# Fitting a nanobody to the core-binding domain of XerC

The surface this nanobody covers is built from two helical stretches and their adjoining loops, with several arginines set among hydrophobic side chains. It belongs to the core-binding domain of the tyrosine recombinase XerC from Stutzerimonas stutzeri.

Target sequence: MQNELDAYFEYLRSARQLSGHSLDAYRRDLDKVLTYCERERIAGWRDLQGRHLRHLIAEQHRQGQSSRSLARLLSSVRGLYRYLN

Starting nanobody: QVQLQESGGGLVQAGGSLRLSCAASGQTDDVDEMGWFRQAPGKEREFVALIDWDLGGTYYADSVQGRFTISRDNAETTVYLQMNSLKPEDTAVYYCAASGRLSSRRPEDYDYWGQGTQVTVSS

Predicted complex (target, then binder):
């Protein structure tokens, strides 16, 4: 999972020329997903399912994350899966 | 288990339109994406379009981008494929597929399949 994530951020930096601040925000979002995957023993990005994403979003909401922060998290995940596919 | 039933196939002249439907039944709470694949005689099954519930995105094969539109019913687990500007090379059996995965374009990632509906585009 980490190797694909590192490749994605290299792609964002080199091919899309995103700023360091934008990359930091996307990395923070996707690190939350990776931490969730490690805790739930989800081995690969292909093994992550919609029910897992719903579970993570619900947890983040209960921990006080704003709707804006949750929408950004979903956008970060969407960008990663567009890249992986 | 999830059962998928396609409908709406048929014969149409080039440049015409068809709308396919796929109704899912059973344990539909396990479904997070639905998509369409097609298989022409002698060829492998290929990705056409998908819609993802949780990510909220639609995705298309390059060959159908701008001509086909995938959509879903808000209240039910039913997807539609609006096919416009049809070409003879769109002739195939169209299969509805479903999975709990995120935005997969590979047939092997889909757990549930319909029996297919024939689409024939005459020149």
């Amino acid at each position: 999972m980490q190797n694909e994530l590192d490749a994605y951020f290299e792609y964002l930096r080199s091919a899309r020329q995103l700023s360091g601040h934008s990359l930091d925000a996307y990395r923070r979002d996707l690190d939350k997903v990776l931490t969730y995957c490690e805790r739930e023993r989800i081995a690969g990005w292909r093994d992550l399912q919609g029910r897992h994403l719903r579970h993570l979003i619900a947890e983040q909401h209960r921990q006080g994350q704003s709707s804006r922060s949750l929408a950004r998290l979903l956008s970060s995940v969407r960008g990663l899966y567009r890249y992986l596919n | 288990q999830v059962q998928l039933q396609e409908s709406g196939g048929g014969l149409v002249q080039a440049g015409g339109s068809l709308r396919l439907s796929c109704a899912a039944s059973g344990q539909t709470d396990d479904v997070d994406e639905m998509g369409w694949f097609r298989q022409a005689p002698g060829k492998e099954r290929e990705f056409v379009a998908l819609i993802d519930w949780d990510l909220g995105g639609t995705y298309y094969a390059d060959s159908v981008q701008g001509r086909f539109t995938i959509s879903r019913d808000n209240a039910e687990t039913t997807v539609y494929l609006q096919m416009n500007s049809l070409k003879p090379e769109d002739t195939a059996v169209y299969y509805c597929a479903a999975s709990g995965r995120l935005s997969s374009r590979r047939p092997e990632d889909y757990d549930y399949w319909g029996q297919g509906t024939q689409v024939t585009v005459s020149s």

Every structure and binding outcome here is a computer prediction, with nothing measured. Residues are numbered sequentially along each chain, without an antibody numbering scheme. Each design makes replacements in the incumbent, the best nanobody so far, and is compared with it.

Design 1. D32N swaps an acid for an amide in the binder's CDR1. The starting nanobody has no reliable modelled pose, so D32 has no known contacts. Predicted affinity is far higher, and this becomes the incumbent. A pose emerges with N32 against the target's G50. A neutral group may suit that spot better than a charge, though this contact alone hardly explains the gain.

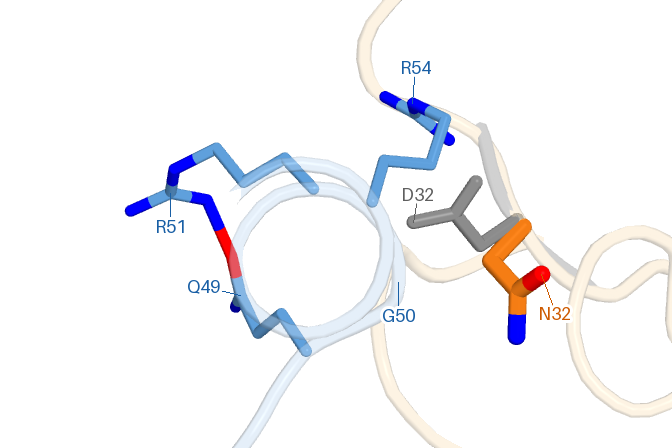
D32N beside target Q49, G50, R51 and R54, with the old side chain gray, the new one orange and target residues blue. In every panel, a dashed line is a polar contact in that particular model; the text counts only contacts that most of the models share.

Design 2. L55Q changes a CDR2 leucine that rests against the target's L53, V77, R78 and Y81 and hydrogen-bonds to R78 through its backbone. The result is a far poorer predicted binder, and the incumbent stands. No dependable pose remains. A polar amide is probably a bad match for this largely hydrophobic patch.

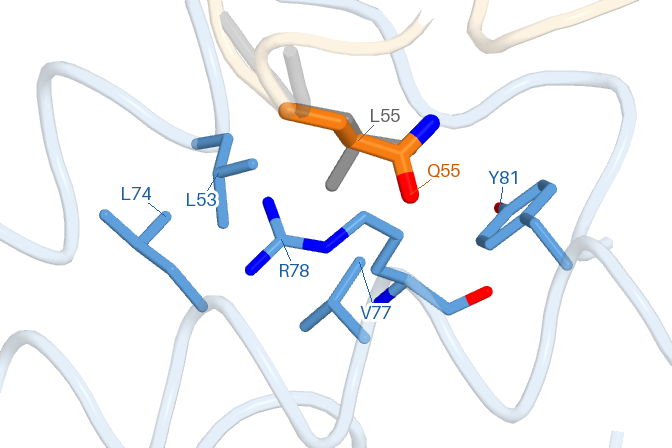
L55Q with target L53, L74, V77, R78 and Y81.

Design 3. R101W and R106W replace two CDR3 arginines. The binder's R101 hydrogen-bonds to the backbone of target R46, while R106 lies near R46's like charge. Predicted affinity is far lower, so both arginines stay. The model cannot place this binder with confidence. The lost bond or the bulky rings could be responsible, and the two replacements cannot be separated.

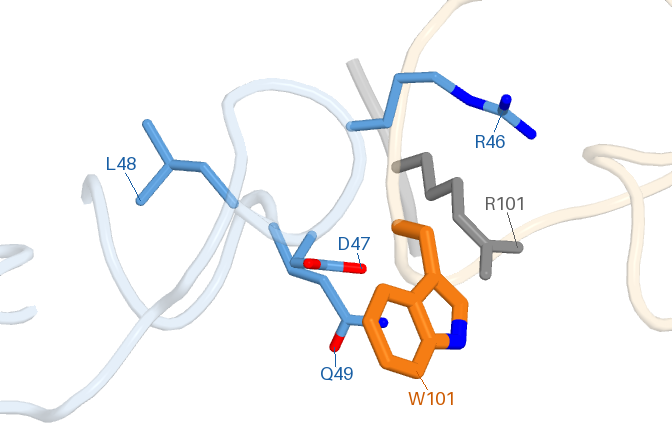
R101W laid onto the incumbent's pose, with target R46, D47, L48 and Q49.

Design 4. D54M replaces a CDR2 aspartate that touches the target's G50 and forms a salt bridge with target R54. This is a better predicted binder and takes over as incumbent. Methionine keeps contact with both residues and reaches the target's L53 and L74, while the binder's L102 also meets L53. Covering those leucines appears to be worth more than the salt bridge.

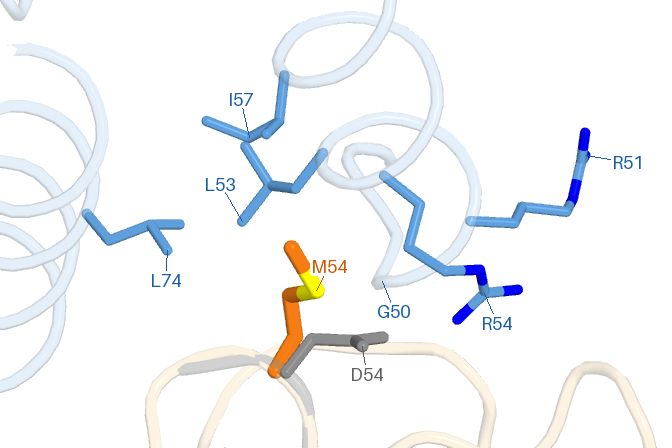
D54M among target G50, R51, L53, R54, I57 and L74.

Design 5. M54Q and L102T make two hydrophobic binder residues polar. M54 touches target G50, L53, R54 and L74; L102, in CDR3, touches L48, Q49, L53 and Y81, with a backbone hydrogen bond to N85. Predicted affinity falls steeply, and neither is kept. Q54 loses G50 and L74. T102 hydrogen-bonds to the L48 backbone but packs only against Y81, which the binder's L55 no longer touches. New contacts from binder R101 to target D47, a salt bridge, and from binder R105 to N85 apparently cannot repay the lost packing.

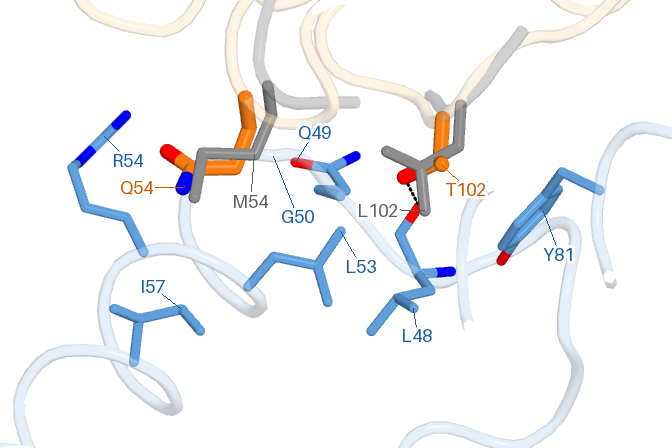
M54Q and L102T with target L48, Q49, G50, L53, R54, I57 and Y81.

Design 6. D30S shortens a CDR1 residue that leans on the target's R51. Predicted affinity is essentially unchanged, and the incumbent stays. Serine makes no lasting contact, suggesting that the touch on R51 contributes little.

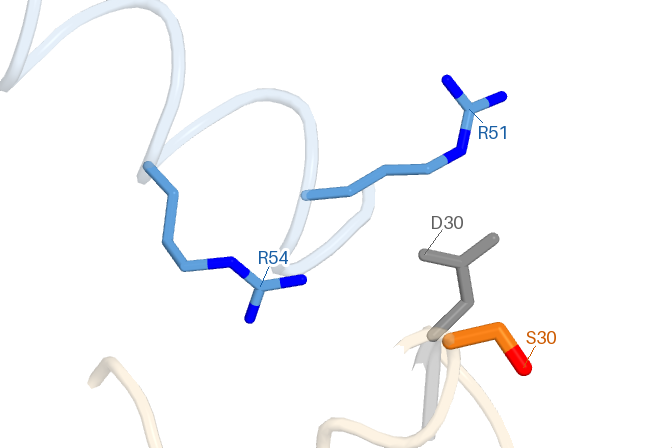
D30S near target R51 and R54.

Design 7. L55N puts a small amide in place of the leucine lying on target V77, R78 and Y81. It makes a much poorer predicted binder and is dropped. Asparagine retains the packing and backbone bond with R78 but lets go of V77 and Y81, and the binder's L102 loses target L53. The backbone bond seems insufficient without the hydrophobic contacts around it.

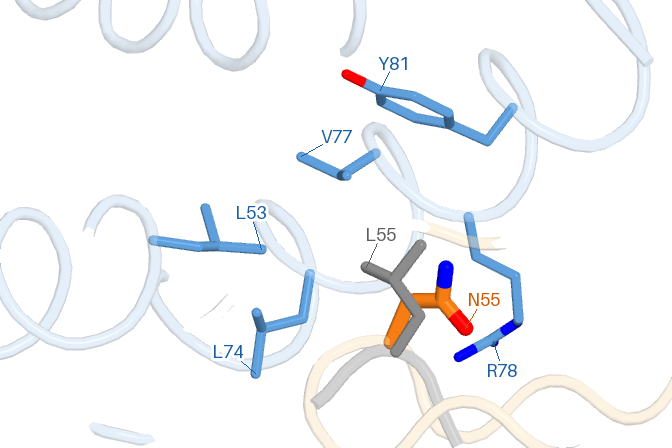
L55N with target L53, L74, V77, R78 and Y81.

Design 8. R101I replaces the binder arginine that hydrogen-bonds to the backbone of target R46. Predicted affinity is much lower, so R101 remains. The pose becomes uncertain. Isoleucine's side chain cannot donate a hydrogen bond, which suggests that this bond helps anchor CDR3. Losing R101 could also be enough to explain design 3.

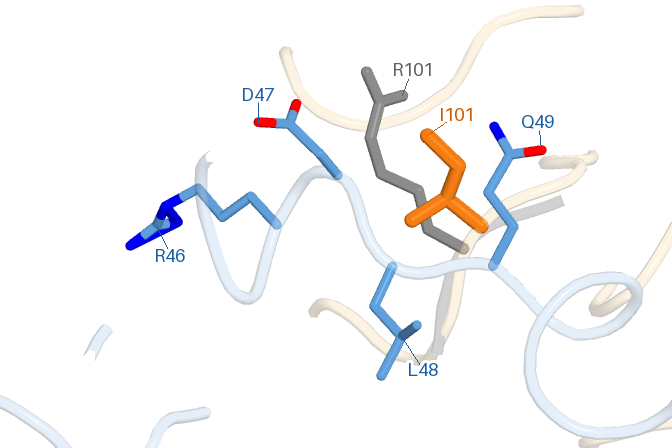
R101I laid onto the incumbent's pose, with target R46, D47, L48 and Q49.

Design 9. Y59N removes a CDR2 ring that sits against the target's R82. Predicted affinity holds about level, and the incumbent is retained. N59 has no persistent contact, while the binder's R105 picks up target N85. Either the ring matters little here or the new contact offsets its loss.

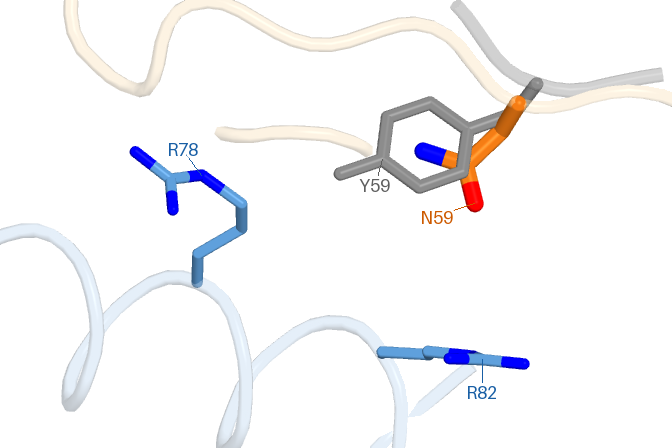
Y59N near target R78 and R82.

Design 10. G100N and L102F enlarge two CDR3 residues. G100 shares a backbone-to-backbone hydrogen bond with target G50, and L102 lies against L48, Q49, L53 and Y81. The pair gives a poorer predicted binder and is set aside. N100 keeps the backbone bond and adds packing and a hydrogen bond with Q49. F102 keeps leucine's contacts and adds G50, which the binder's M54 loses. Crowding near G50 is possible, but the contacts do not clearly explain the decline.

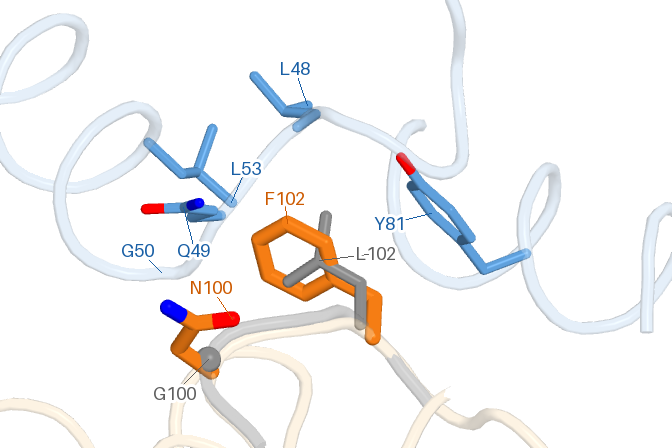
G100N and L102F with target L48, Q49, G50, L53 and Y81.

Design 11. L55Y sets an aromatic ring where the binder's leucine meets target V77, R78 and Y81. Down goes predicted affinity, by a wide margin, and leucine stays. Tyrosine touches only R78 and lacks the backbone bond. Since two amides and a large ring all fare badly, the site probably needs leucine's shape as well as its hydrophobicity.

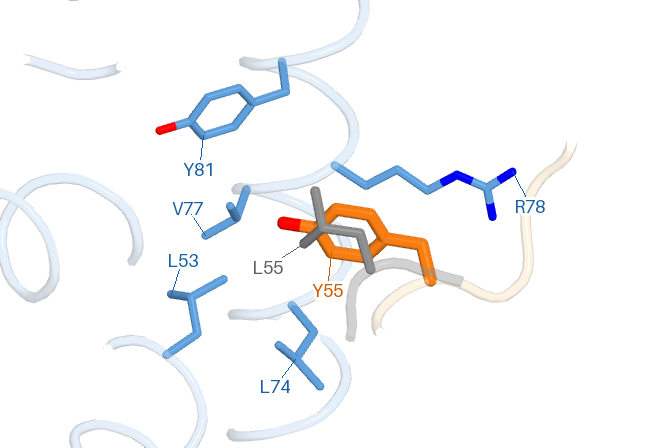
L55Y with target L53, L74, V77, R78 and Y81.

Design 12. M54N replaces the binder methionine spanning target G50, L53, R54 and L74. Predicted affinity is lower, leaving the incumbent in place. Asparagine reaches only G50 and R54, as aspartate did, and the binder's L102 slips off L53. Methionine's advantage therefore seems to come from its nonpolar reach, beyond merely removing a charge.

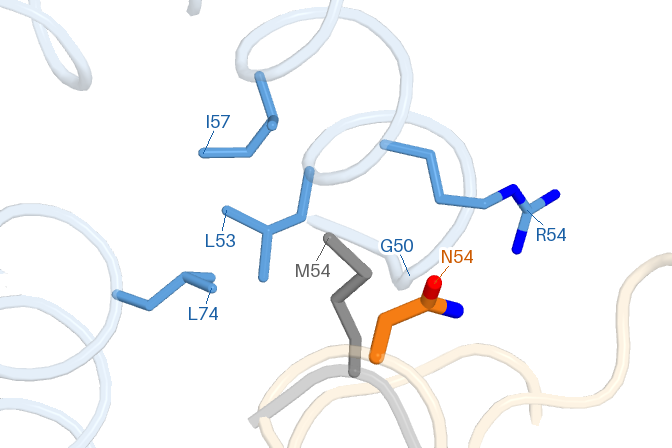
M54N among target G50, L53, R54, I57 and L74.

Design 13. D30S is paired with G56D in CDR2. The binder's D30 touches target R51, and G56 just grazes R78. The design is neither a better nor a poorer predicted binder, and is not adopted. S30 again loses R51, and D56 only brushes R78. An acid placed near an arginine does not necessarily form a salt bridge.

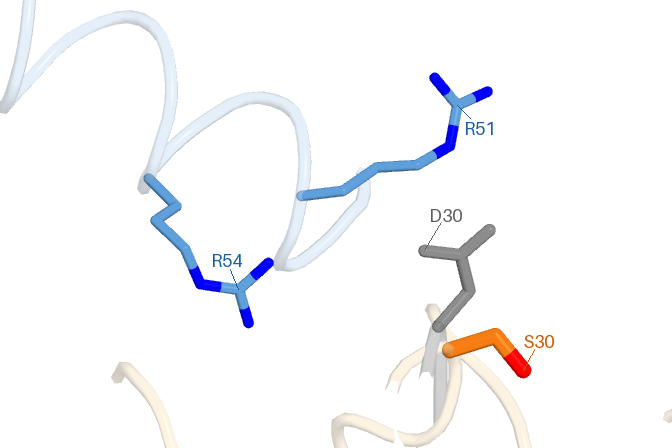
D30S, one of the two replacements, near target R51 and R54.

Design 14. R106L removes a binder arginine that lies against target R46 despite their like charges. Predicted affinity hardly moves, so the incumbent continues. Leucine scarcely reaches R46, and the binder's R101 now sits near that positive charge. Any relief from repulsion may be cancelled by this shift or by lost packing.

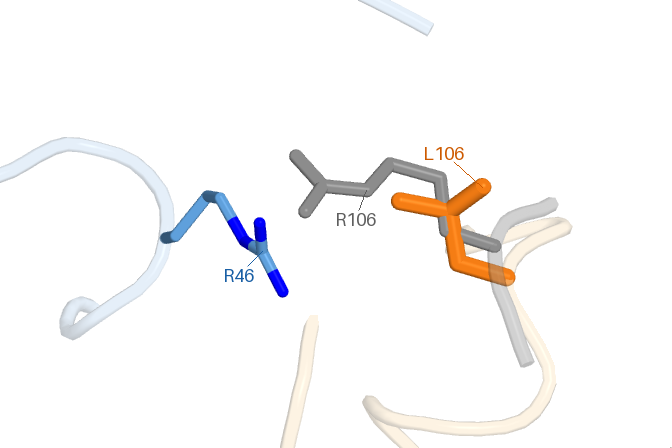
R106L beside target R46.

Design 15. L102F, on its own, replaces the binder leucine touching target L48, Q49, L53 and Y81. Predicted affinity is about the same, and leucine is retained. Phenylalanine preserves those contacts and the backbone bond to N85, and gains G50 as the binder's M54 loses it. The site seems to accept either hydrophobic residue, which points to G100N, alone or in combination, as the cost in design 10.

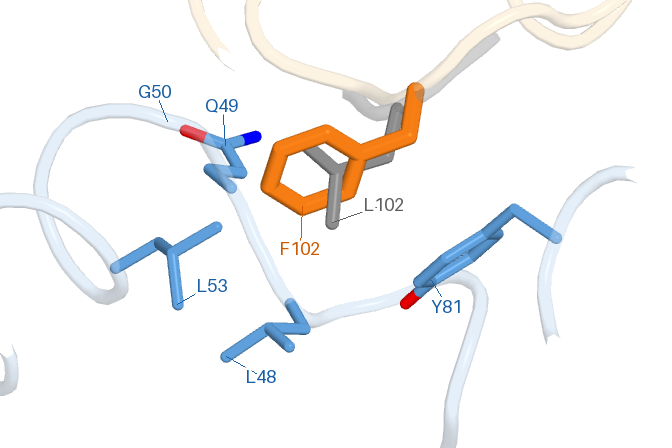
L102F with target L48, Q49, G50, L53 and Y81.

Design 16. R106N puts a neutral amide in place of the binder arginine beside target R46. This is a comparable predicted binder, and the incumbent holds. Asparagine makes only glancing contact with R46. With arginine, leucine and asparagine performing alike, the position appears tolerant.

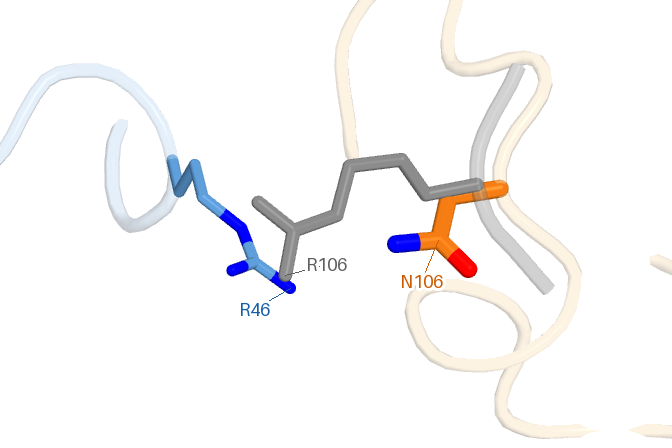
R106N beside target R46.

Design 17. E33L in CDR1 and G57S in CDR2 replace two binder residues with no stable target contact. Predicted affinity is higher, and both enter the incumbent. L33 still makes no steady contact, and S57 only skims target R78. Elsewhere, the binder's Y59 gains a hydrogen bond to the R82 backbone and packs against N85, while its R105 forms a backbone hydrogen bond to N85. The benefit may be indirect, through how the loops sit, and cannot be assigned to either replacement.

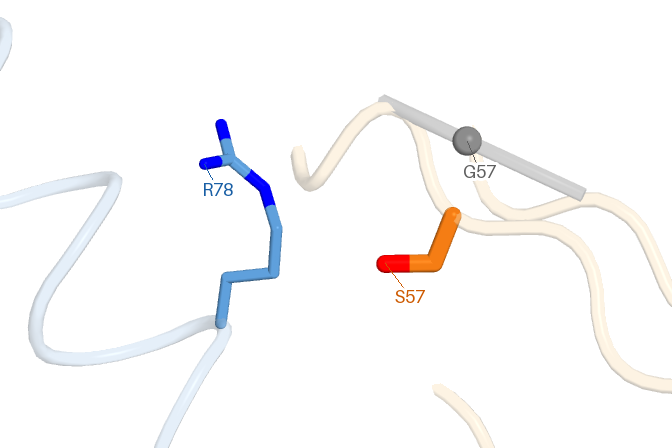
G57S, one of the two replacements, near target R78.

Design 18. L55Q is combined with R105H in CDR3. The binder's L55 covers target V77, R78 and Y81, and R105 has its backbone bond to N85. The outcome is a far poorer predicted binder, and both are discarded. Q55 trades its packing for a hydrogen bond to R78, and H105 loses steady contact. Binder D30 and M54 lose target R51 and G50 respectively, and Y59 loses its bond to R82. Given design 2, L55Q could account for the fall, leaving the effect of R105H unknown.

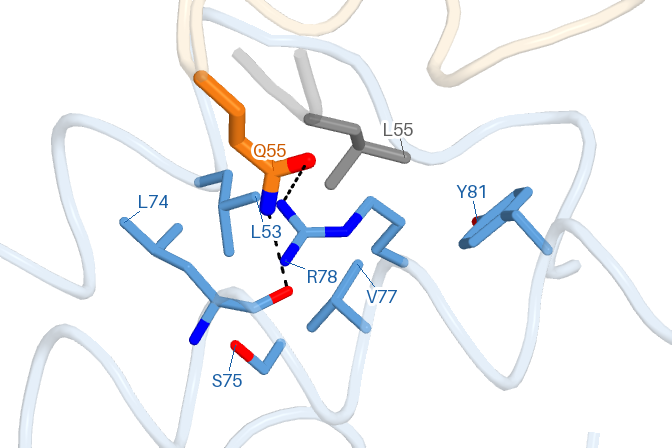
L55Q, one of the two replacements, with target L53, L74, S75, V77, R78 and Y81.

The best design overall is design 17, which carries D32N, E33L, D54M and G57S. It has a confidently modelled interface and far higher predicted affinity than the start.

Final nanobody: QVQLQESGGGLVQAGGSLRLSCAASGQTDDVNLMGWFRQAPGKEREFVALIDWMLGSTYYADSVQGRFTISRDNAETTVYLQMNSLKPEDTAVYYCAASGRLSSRRPEDYDYWGQGTQVTVSS

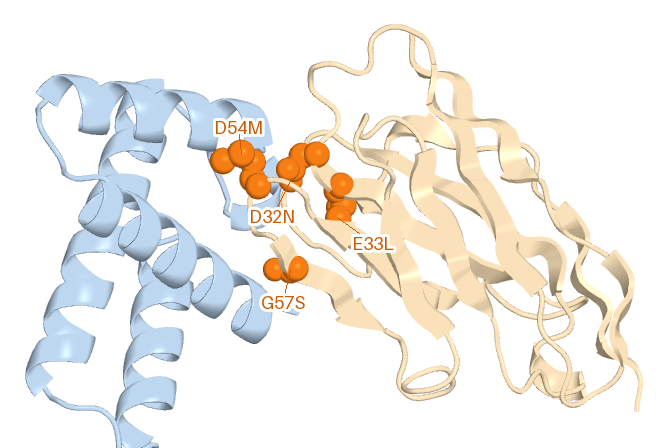
The final complex, with the target pale blue, the binder pale orange and side chains that differ from the start as orange spheres.

For this target, the predictions favor hydrophobic side chains over the patch formed by its L53, V77 and Y81. On the binder, that means leucine at 55, methionine at 54, and leucine or phenylalanine at 102. Around this core they favor asparagine over aspartate at 32, glycine at 100 by target G50, and arginine at 101 to bond with the R46 backbone. The binder's L33 and S57 help as a pair.

At the rim of the final model, binder D109 forms a salt bridge with target R46, and binder Y59, S103 and R105 meet N85, though none of these contacts is tested alone. Binder positions 30, 56 and 106 look forgiving, as does 59 before design 17. The predictions argue against polar or bulky replacements at 55, a short polar residue at 54, a hydrophobic one at 101, and giving up core packing for extra hydrogen bonds.